Stepwise substitution of a 67-residue minibinder against GMP synthase subunit A from Methanosarcina mazei

The surface covered by the binder joined two kinds of chemistry: a greasy, aromatic patch built largely from loops, and a neighboring helix rich in histidine and arginine. It belongs to the glutamine-hydrolyzing subunit A of GMP synthase, which supplies ammonia for GMP synthesis.

Target sequence: MRELKILVVNNYGQFCHLIHRTVRDLDMDTKIIPNVTPIEEILAEEPDGLILSGGPEMERAGLCFDYVREIDVPILGICLGHQAIALAYGGHVHAGKKGGYAEIEVEVLEEDDILRGLGPKTTVWASHADEVAILPDGFIHLARSDVCEIEAMRHPTKPIYGVQWHPEVSHTKKGEELLMNFFEVCDLY

Starting binder sequence: MKLSKKMTAEEAKEVLKEFINDVELSDEQRALFELMLESVEEAEEDGEVDIEDFNENVLKQIKKIQQ

Predicted starting complex, target first:
């Protein structure tokens, strides 16, 4: 796999810098950018992929809805970024009954792309109060857990993926494998 | 120790270290505080720190423990 340029979009999440560190440690050319960076500046960077970080509230997601709809490179949304993708494509987000916290077990429903090698079940680190309640029309349901039905999803035809958990933290068992699978999507796109 | 969103990065790290050493934390709470400490250290290495958002998250987690 070649050295890809991966931009990490900061939605003010407490683990955004851990995303950056993990991507860098996987030998990618990466930097963190503000979520208000104009699309033309992002395109001028010629990125091979975008990762949308978690964050404290959707109201501070900046231009992420525009990035997801308008930028034609692979995109991975993490936690709030996953929820932003769902909202951008007509899904729904609501407060979960208890949310996800700490280590939970996720069932992999589709191993086709970013979840290849993670199934049938894997342990992940969750830290969220809100969840995707309604999958966007046509999106493919990739994973679930007992605390969150829509743990992962992808767009039916575009390389746009979301995960509700945090692959960037050490308590997520195959977090680096998930990220490498995403980079493989970026490399082939 | 001064608990506010205006803590410096050094003050925030000291608060997190004190809570990590509290024997009454659950394993999950301790792991979360360790991840938060790791995150602020990485943010300092990147040279780009908006410490107020980070401090608000720290205070939020501390408040949950005190309830």
């Amino acid at each position: 796999m070649r050295e890809l340029k991966i931009l990490v979009v900061n939605n003010y999440g407490q683990f955004c810098h851990l995303i950056h560190r993990t991507v860098r440690d996987l030998d990618m050319d990466t930097k963190i950018i503000p979520n208000v960076t104009p699309i033309e500046e992002i395109l001028a960077e010629e990125p091979d992929g975008l990762i949308l970080s978690g964050g404290p509230e959707m109201e501070r997601a900046g231009l992420c809805f525009d990035y997801v709809r308008e930028i034609d490179v692979p995109i991975l949304g993490i936690c709030l970024g996953h929820q932003a993708i769902a909202l951008a494509y007509g899904g729904h987000v609501h407060a979960g009954k208890k949310g996800g916290y700490a280590e939970i077990e996720v069932e992999v429903l589709e191993e086709d792309d970013i979840l290849r090698g993670l199934g049938p079940k894997t342990t992940v680190w969750a830290s969220h109060a809100d969840e995707v309640a309604i999958l966007p029309d046509g999106f493919i349901h990739l994973a679930r857990s007992d605390v969150c039905e829509i743990e992962a999803m992808r767009h039916p035809t575009k390389p746009i993926y979301g995960v509700q958990w945090h692959p960037e933290v050490s308590h997520t068992k195959k977090g680096e494998e998930l990220l490498m699978n995403f980079f493989e999507v970026c490399d082939l796109y | 120790m001064k608990l506010s969103k205006k803590m410096t990065a050094e003050e925030a790290k000291e608060v997190l270290k004190e809570f990590i050493n509290d024997v009454e934390l659950s394993d999950e709470q301790r792991a979360l505080f360790e991840l938060m400490l790791e995150s602020v250290e990485e943010a300092e290495e990147d040279g780009e720190v908006d410490i107020e958002d980070f401090n608000e998250n720290v205070l939020k987690q501390i408040k949950k423990i005190q309830q």

In the starting model, helix 2 of the binder lay across both regions. Its Leu35 sat among target residues Phe15, Trp125, Val169 and His171, with Leu32 against Tyr101 and Trp125. Further along, binder residues Glu38, Glu42 and Asp46 faced target residues His17, Leu18, His20, Arg21 and Arg24. Binder Asp53, on helix 3, paired with target Arg60. All structures and outcomes here are computed, not measured: "favorable" and "unfavorable" describe how a structure prediction model's own score for the interface shifted with each variant. Each mutant was compared with the parent sequence, meaning the best design so far.

1. The first mutant carried E42V/A43M, two neighboring substitutions on helix 2. Glu42 had packed against target His17 and Arg21 and formed a salt bridge with Arg24; Ala43 had touched His17. The pair was computed to be strongly favorable and became the parent sequence. Val42 contacted His17, Leu18 and Arg21, while Met43 stayed on His17. The added nonpolar surface probably outweighed the lost salt bridge, but the two contributions cannot be separated.

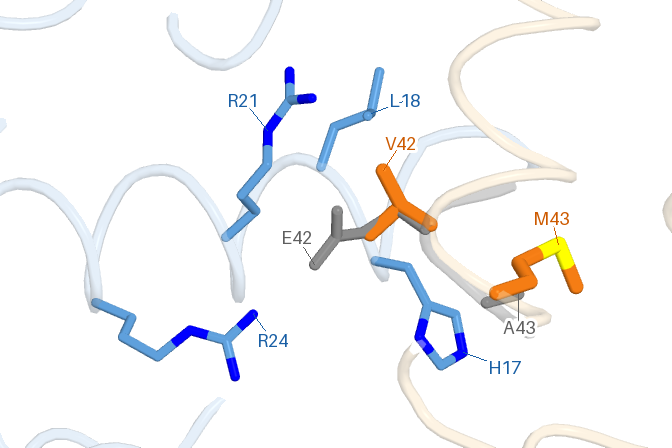
Close-up of E42V/A43M, with the old side chains in gray, the new ones in orange and target residues His17, Leu18, Arg21 and Arg24 in blue. Dashes in these pictures mark polar contacts in a single prediction; only those that persist from model to model count as bonds in the text.

2. The next mutant, E28R/D53K, reversed the charge at two distant sites. Glu28, on helix 2, had rested against target Tyr101 and Ala102; Asp53, on helix 3, had touched Tyr12 and formed a salt bridge with Arg60. The combination was computed to be strongly unfavorable, and the parent sequence was kept. The model did not place either new side chain reliably, so its contacts cannot be interpreted. Lysine near Arg60 would be expected to replace attraction with repulsion, though the share of each substitution is unknown.

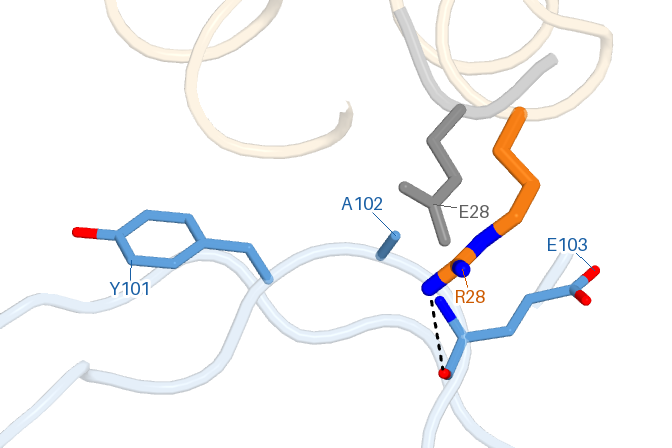
Close-up of E28R beside target residues Tyr101, Ala102 and Glu103.

3. L35Q placed a polar amide at the center of helix 2, where Leu35 had packed against target Phe15, Trp125, Val169 and His171. This substitution was computed to be strongly unfavorable and was dropped. Gln35 kept all four contacts and even gained a hydrogen bond to His171. The likely cost was burying a polar group in a largely nonpolar pocket, which one new hydrogen bond did not repay.

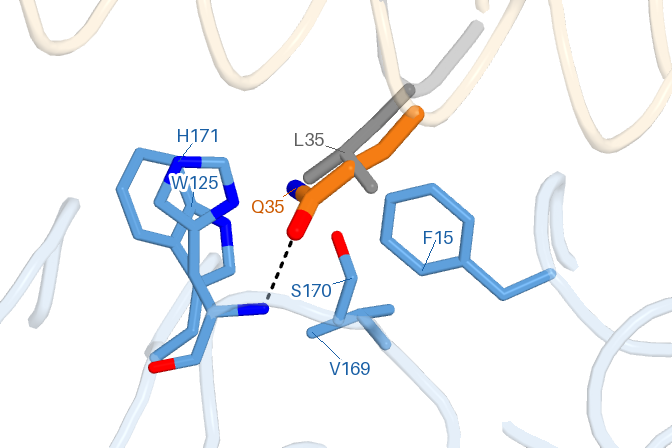
Close-up of L35Q among target residues Phe15, Trp125, Val169, Ser170 and His171.

4. D53E lengthened the acidic side chain on helix 3 that had touched target Tyr12 and bridged to Arg60. The mutant was computed to be unfavorable, and Asp53 remained. Glu53 preserved both interactions and added a contact with Pro56, so the contacts do not explain the loss. The extra length may simply have fitted less well.

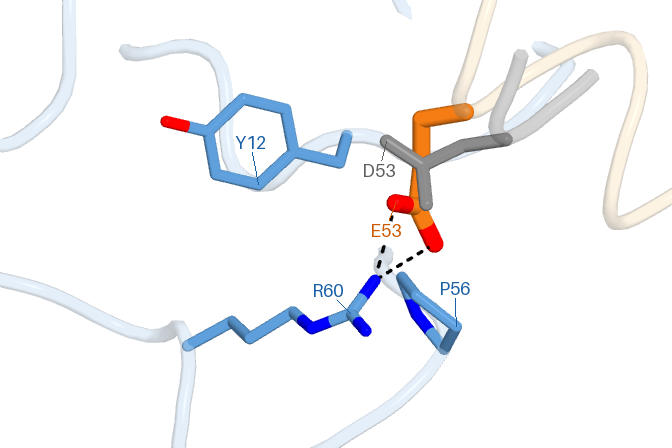
Close-up of D53E with target residues Tyr12, Pro56 and Arg60.

5. E28N removed a negative charge from helix 2, at the residue that had packed against target Tyr101 and Ala102. It was computed to be neutral, and the parent sequence stood. Asn28 touched only Ala102. Since Glu28 had no charged partner on the target, losing its charge probably mattered little.

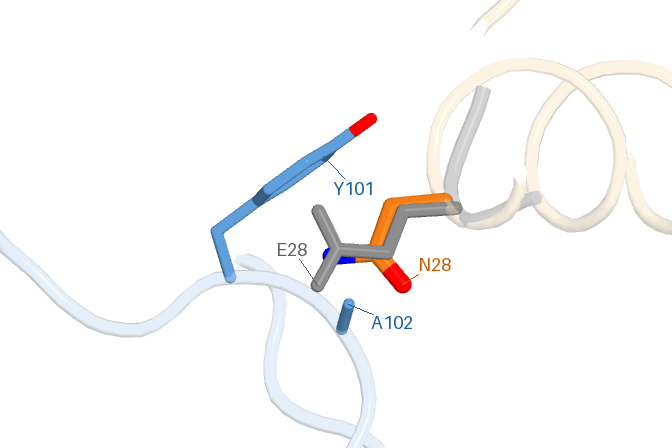
Close-up of E28N beside target residues Tyr101 and Ala102.

6. F54Q exchanged an aromatic side chain on helix 3 for a polar one. Phe54 had made only marginal contact with target Gln14. The result was computed to be neutral, and Phe54 was retained. Gln54 packed on Gln14 and hydrogen-bonded to its backbone, while binder Asn57 exchanged its hydrogen bond to Gln14 for one to the backbone of Tyr12. The new polar contacts may have been offset by the lost nonpolar surface.

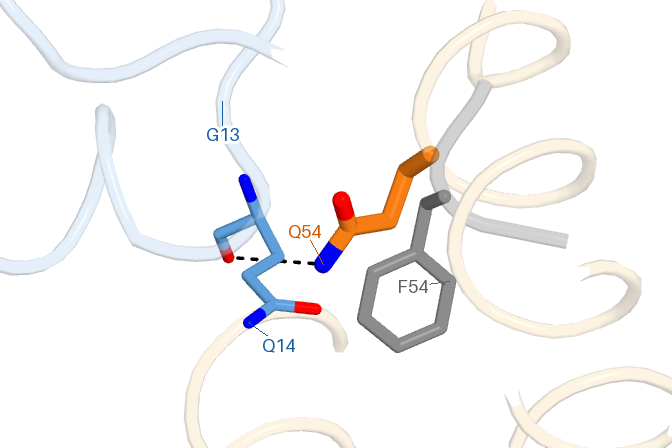
Close-up of F54Q near target residues Gly13 and Gln14.

7. The mutant M36D/E38I altered two helix 2 positions. Met36 had scarcely met target Gln14, whereas Glu38 had packed on Leu18 and Arg21 and formed a salt bridge with Arg21. Together the substitutions were computed to be strongly unfavorable, and neither was adopted. Asp36 hydrogen-bonded to Gln14, but Ile38 kept only a slight contact with Leu18. Loss of the charge facing Arg21 is a plausible cause, although M36D may have contributed.

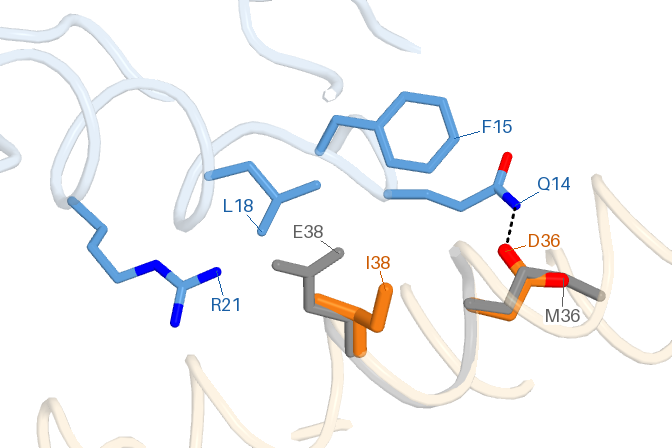
Close-up of M36D/E38I with target residues Gln14, Phe15, Leu18 and Arg21.

8. L32D/L35F changed both leucines that helix 2 presented to the aromatic patch. Leu32 had packed on target Tyr101 and Trp125, and Leu35 on Phe15, Trp125, Val169 and His171. The double mutant was computed to be strongly unfavorable, leaving the parent sequence in place. Phe35 held the same four contacts, but Asp32 only grazed Phe15, Trp125 and Ser127. A charged group beside aromatic residues was probably poorly accommodated; any separate effect of Phe35 remains unresolved.

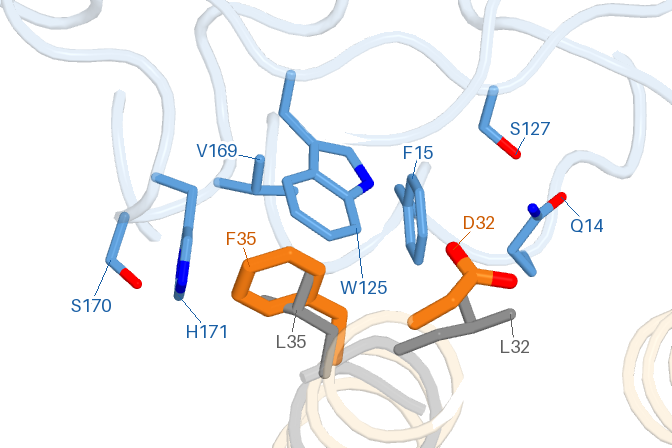
Close-up of L32D/L35F around target residues Gln14, Phe15, Trp125, Ser127, Val169, Ser170 and His171.

9. E38D shortened the helix 2 acid while keeping its charge. Glu38 had packed on target Leu18 and Arg21 as well as bridging to Arg21. The substitution was computed to be strongly unfavorable, so Glu38 stayed. Asp38 retained the salt bridge but lost the packing, and the hydrogen bond from binder Asn57 to target Gln14 also disappeared. Charge alone seemed insufficient here; the longer side chain probably mattered too.

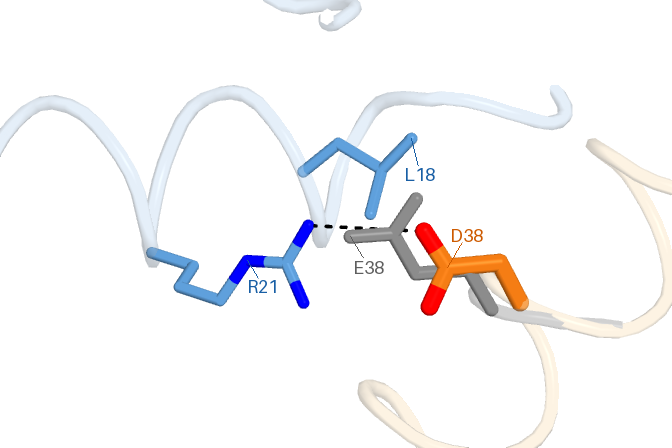
Close-up of E38D with target residues Leu18 and Arg21.

10. S39T added one methyl group on helix 2. Ser39 had hydrogen-bonded to the backbone of target Gln14 and touched Leu18. This mutant was computed to be strongly unfavorable and was set aside. Thr39 still met Leu18 but no longer made the hydrogen bond. The added bulk may have disturbed a close fit.

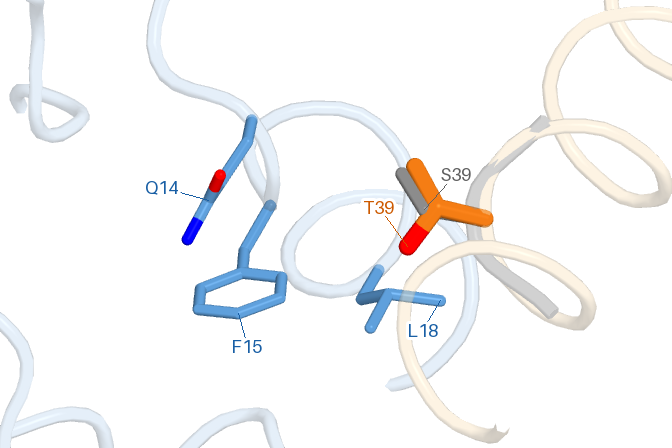
Close-up of S39T near target residues Gln14, Phe15 and Leu18.

11. N21A replaced a polar residue on helix 1 that had no steady contact with the target. It was computed to be neutral, and the parent sequence was unchanged. Ala21 made no steady contact either, consistent with a position outside the interface.

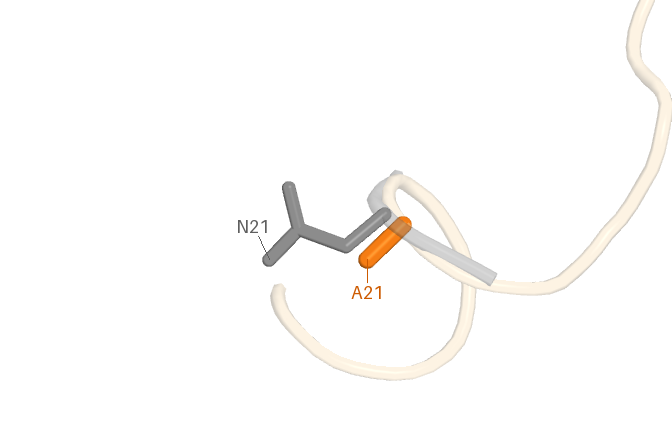
Close-up of N21A, where no target residue is close enough to be drawn.

12. E38R/D53N altered both acids that faced target arginines. Glu38 had packed on Leu18 and bridged to Arg21; Asp53 had touched Tyr12 and bridged to Arg60. The pair was computed to be strongly unfavorable, and both acids were kept. Arg38 lay near the like-charged Arg21, while Asn53 hydrogen-bonded to Arg60 and to the backbone of Tyr12. Binder Asp46 formed a salt bridge with Arg21 and gave up its hydrogen bonds to His17 and His20. Repulsion at position 38 is a likely contributor, but the effect of D53N was not isolated.

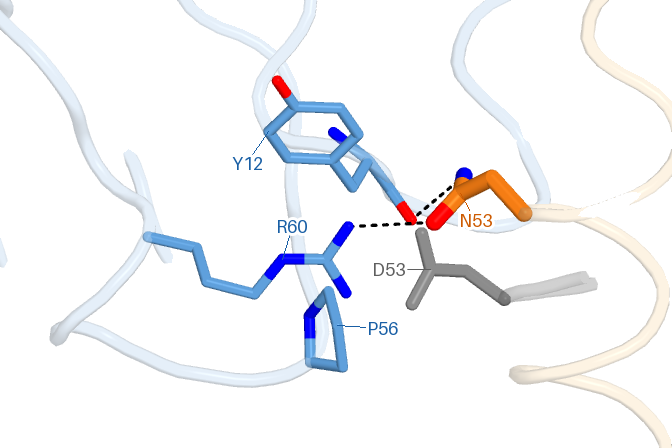
Close-up of D53N with target residues Tyr12, Pro56 and Arg60.

13. A31M enlarged a small helix 2 side chain that had packed on target Trp125. The change was computed to be neutral, and Ala31 was retained. Met31 reached Glu103, Trp125 and His171, and its backbone hydrogen-bonded to His171. The contacts do not show why this broader interface brought no predicted gain.

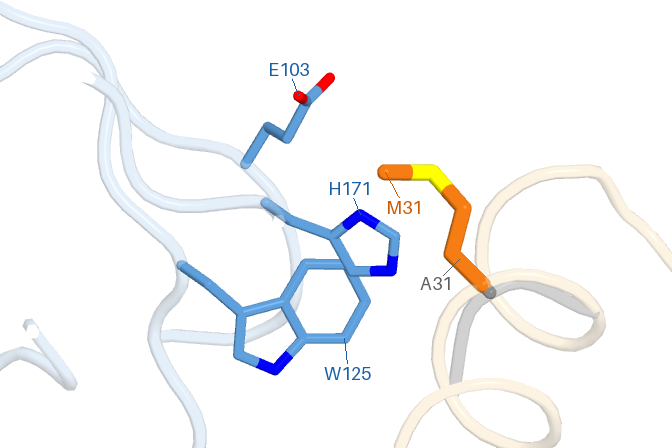
Close-up of A31M with target residues Glu103, Trp125 and His171.

14. L32F/E38Y introduced two aromatic residues on helix 2. Leu32 had packed on target Tyr101 and Trp125, and Glu38 on Leu18 and Arg21, with a salt bridge to the latter. The double mutant was computed to be unfavorable and was not carried forward. Phe32 kept Trp125 but lost Tyr101; Tyr38 kept only Leu18. Binder Glu45 bridged to Arg21 instead, while Asp46 lost its links to His20 and Arg24. Removing the charge at position 38 may have hurt, but the two substitutions cannot be judged apart.

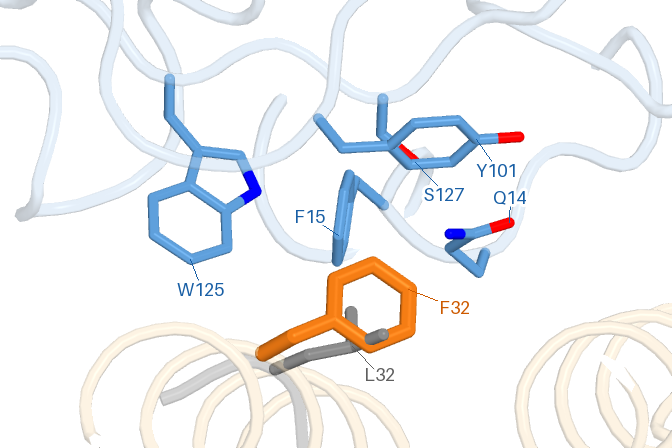
Close-up of L32F near target residues Gln14, Phe15, Tyr101, Trp125 and Ser127.

15. F54L returned to helix 3, where Phe54 had only brushed target Gln14, and substituted a smaller nonpolar side chain. It was computed to be favorable, and the mutant became the new parent sequence. Leu54 touched Gln14 just as lightly, and binder Ser39 lost its packing on Leu18. The contacts do not account for the gain; a better fit of the smaller side chain is possible.

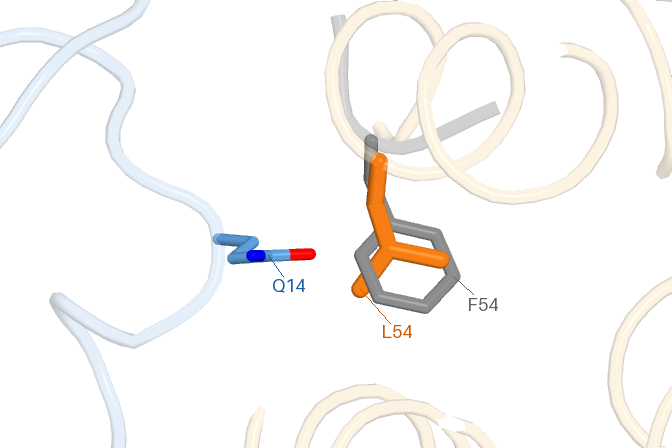
Close-up of F54L beside target residue Gln14.

16. L35Q/E38D combined two substitutions on helix 2 in the new parent sequence. Leu35 had packed on target Phe15, Trp125, Val169 and His171, and Glu38 on Leu18. The combination was computed to be strongly unfavorable, and the parent sequence was kept. Neither new side chain was positioned with confidence, so no contacts can be compared. A buried amide and a shortened acid would both be expected to weaken the modelled interface, in unknown proportions.

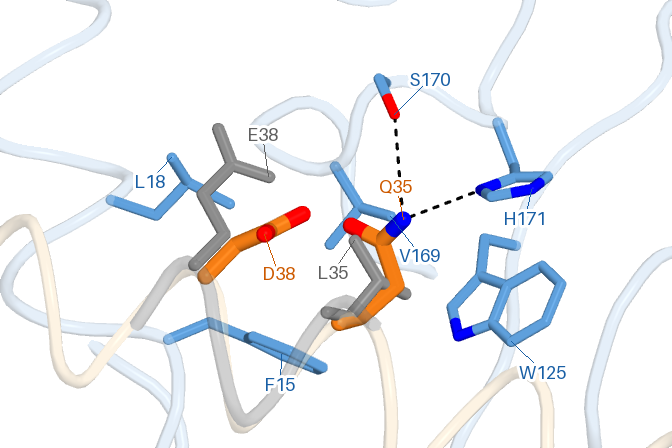
Close-up of L35Q/E38D with target residues Phe15, Leu18, Trp125, Val169, Ser170 and His171.

17. E28N was tested again, now in the parent sequence carrying Leu54, where Glu28 had touched target Ala102. It was computed to be neutral, and Glu28 remained. Asn28 met both Tyr101 and Ala102. As before, the absence of a charged partner probably made the acid dispensable.

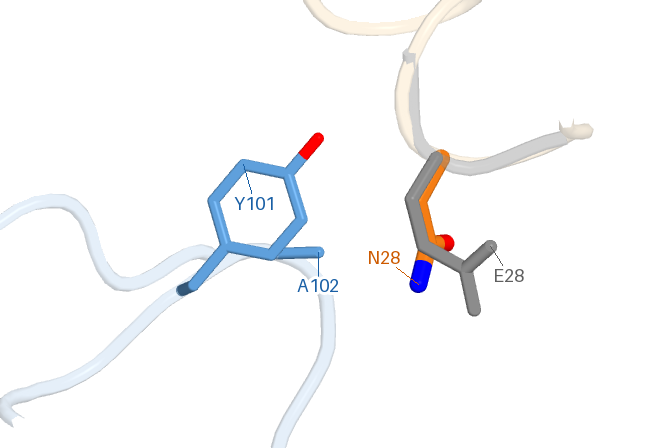
Close-up of E28N in the later parent sequence, with target residues Tyr101 and Ala102.

The best design overall was therefore the starting sequence with E42V/A43M and F54L, computed to be strongly favorable relative to the start.

Final binder sequence: MKLSKKMTAEEAKEVLKEFINDVELSDEQRALFELMLESVEVMEEDGEVDIEDLNENVLKQIKKIQQ

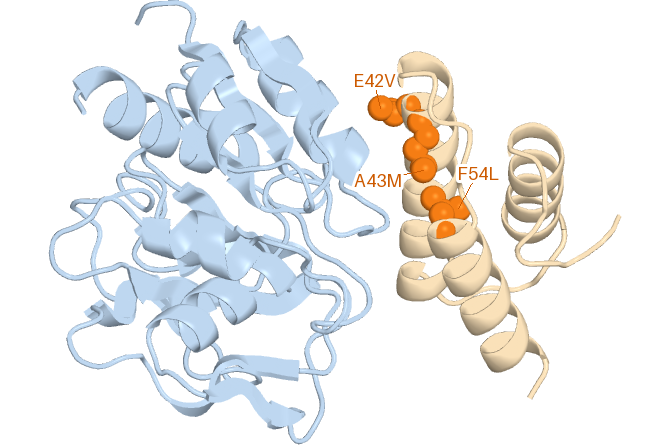
The whole final complex, with the target in pale blue, the binder in pale orange and the side chains that differ from the start as orange spheres.

For this target, the predictions favored a nonpolar center on helix 2. Position 35 called for leucine against Phe15, Trp125, Val169 and His171: glutamine alone was strongly unfavorable, while phenylalanine was tried only alongside L32D. Leucine also remained at position 32, near Trp125, though both alternatives there came with a second substitution. Valine and methionine at positions 42 and 43 suited the surface around His17 as a pair.

The rim asked for more specific chemistry. Position 38 favored glutamate, long enough to pack on Leu18 and negatively charged near Arg21; aspartate alone was strongly unfavorable, and every other replacement failed to improve the prediction in combination. The salt bridge to Arg21 was absent from the final model, so its own weight is uncertain. Serine at position 39 was preferred to threonine, and aspartate at position 53, facing Arg60, to glutamate. At position 54, leucine was favored over phenylalanine, for reasons the contacts leave open.

Positions 21 and 28 tolerated the single substitutions tried, and extra contacts from methionine at position 31 brought no predicted benefit. The predictions therefore advise against polar groups in the central pocket, against positive charge facing the target's arginines, and against counting contacts as a substitute for fit.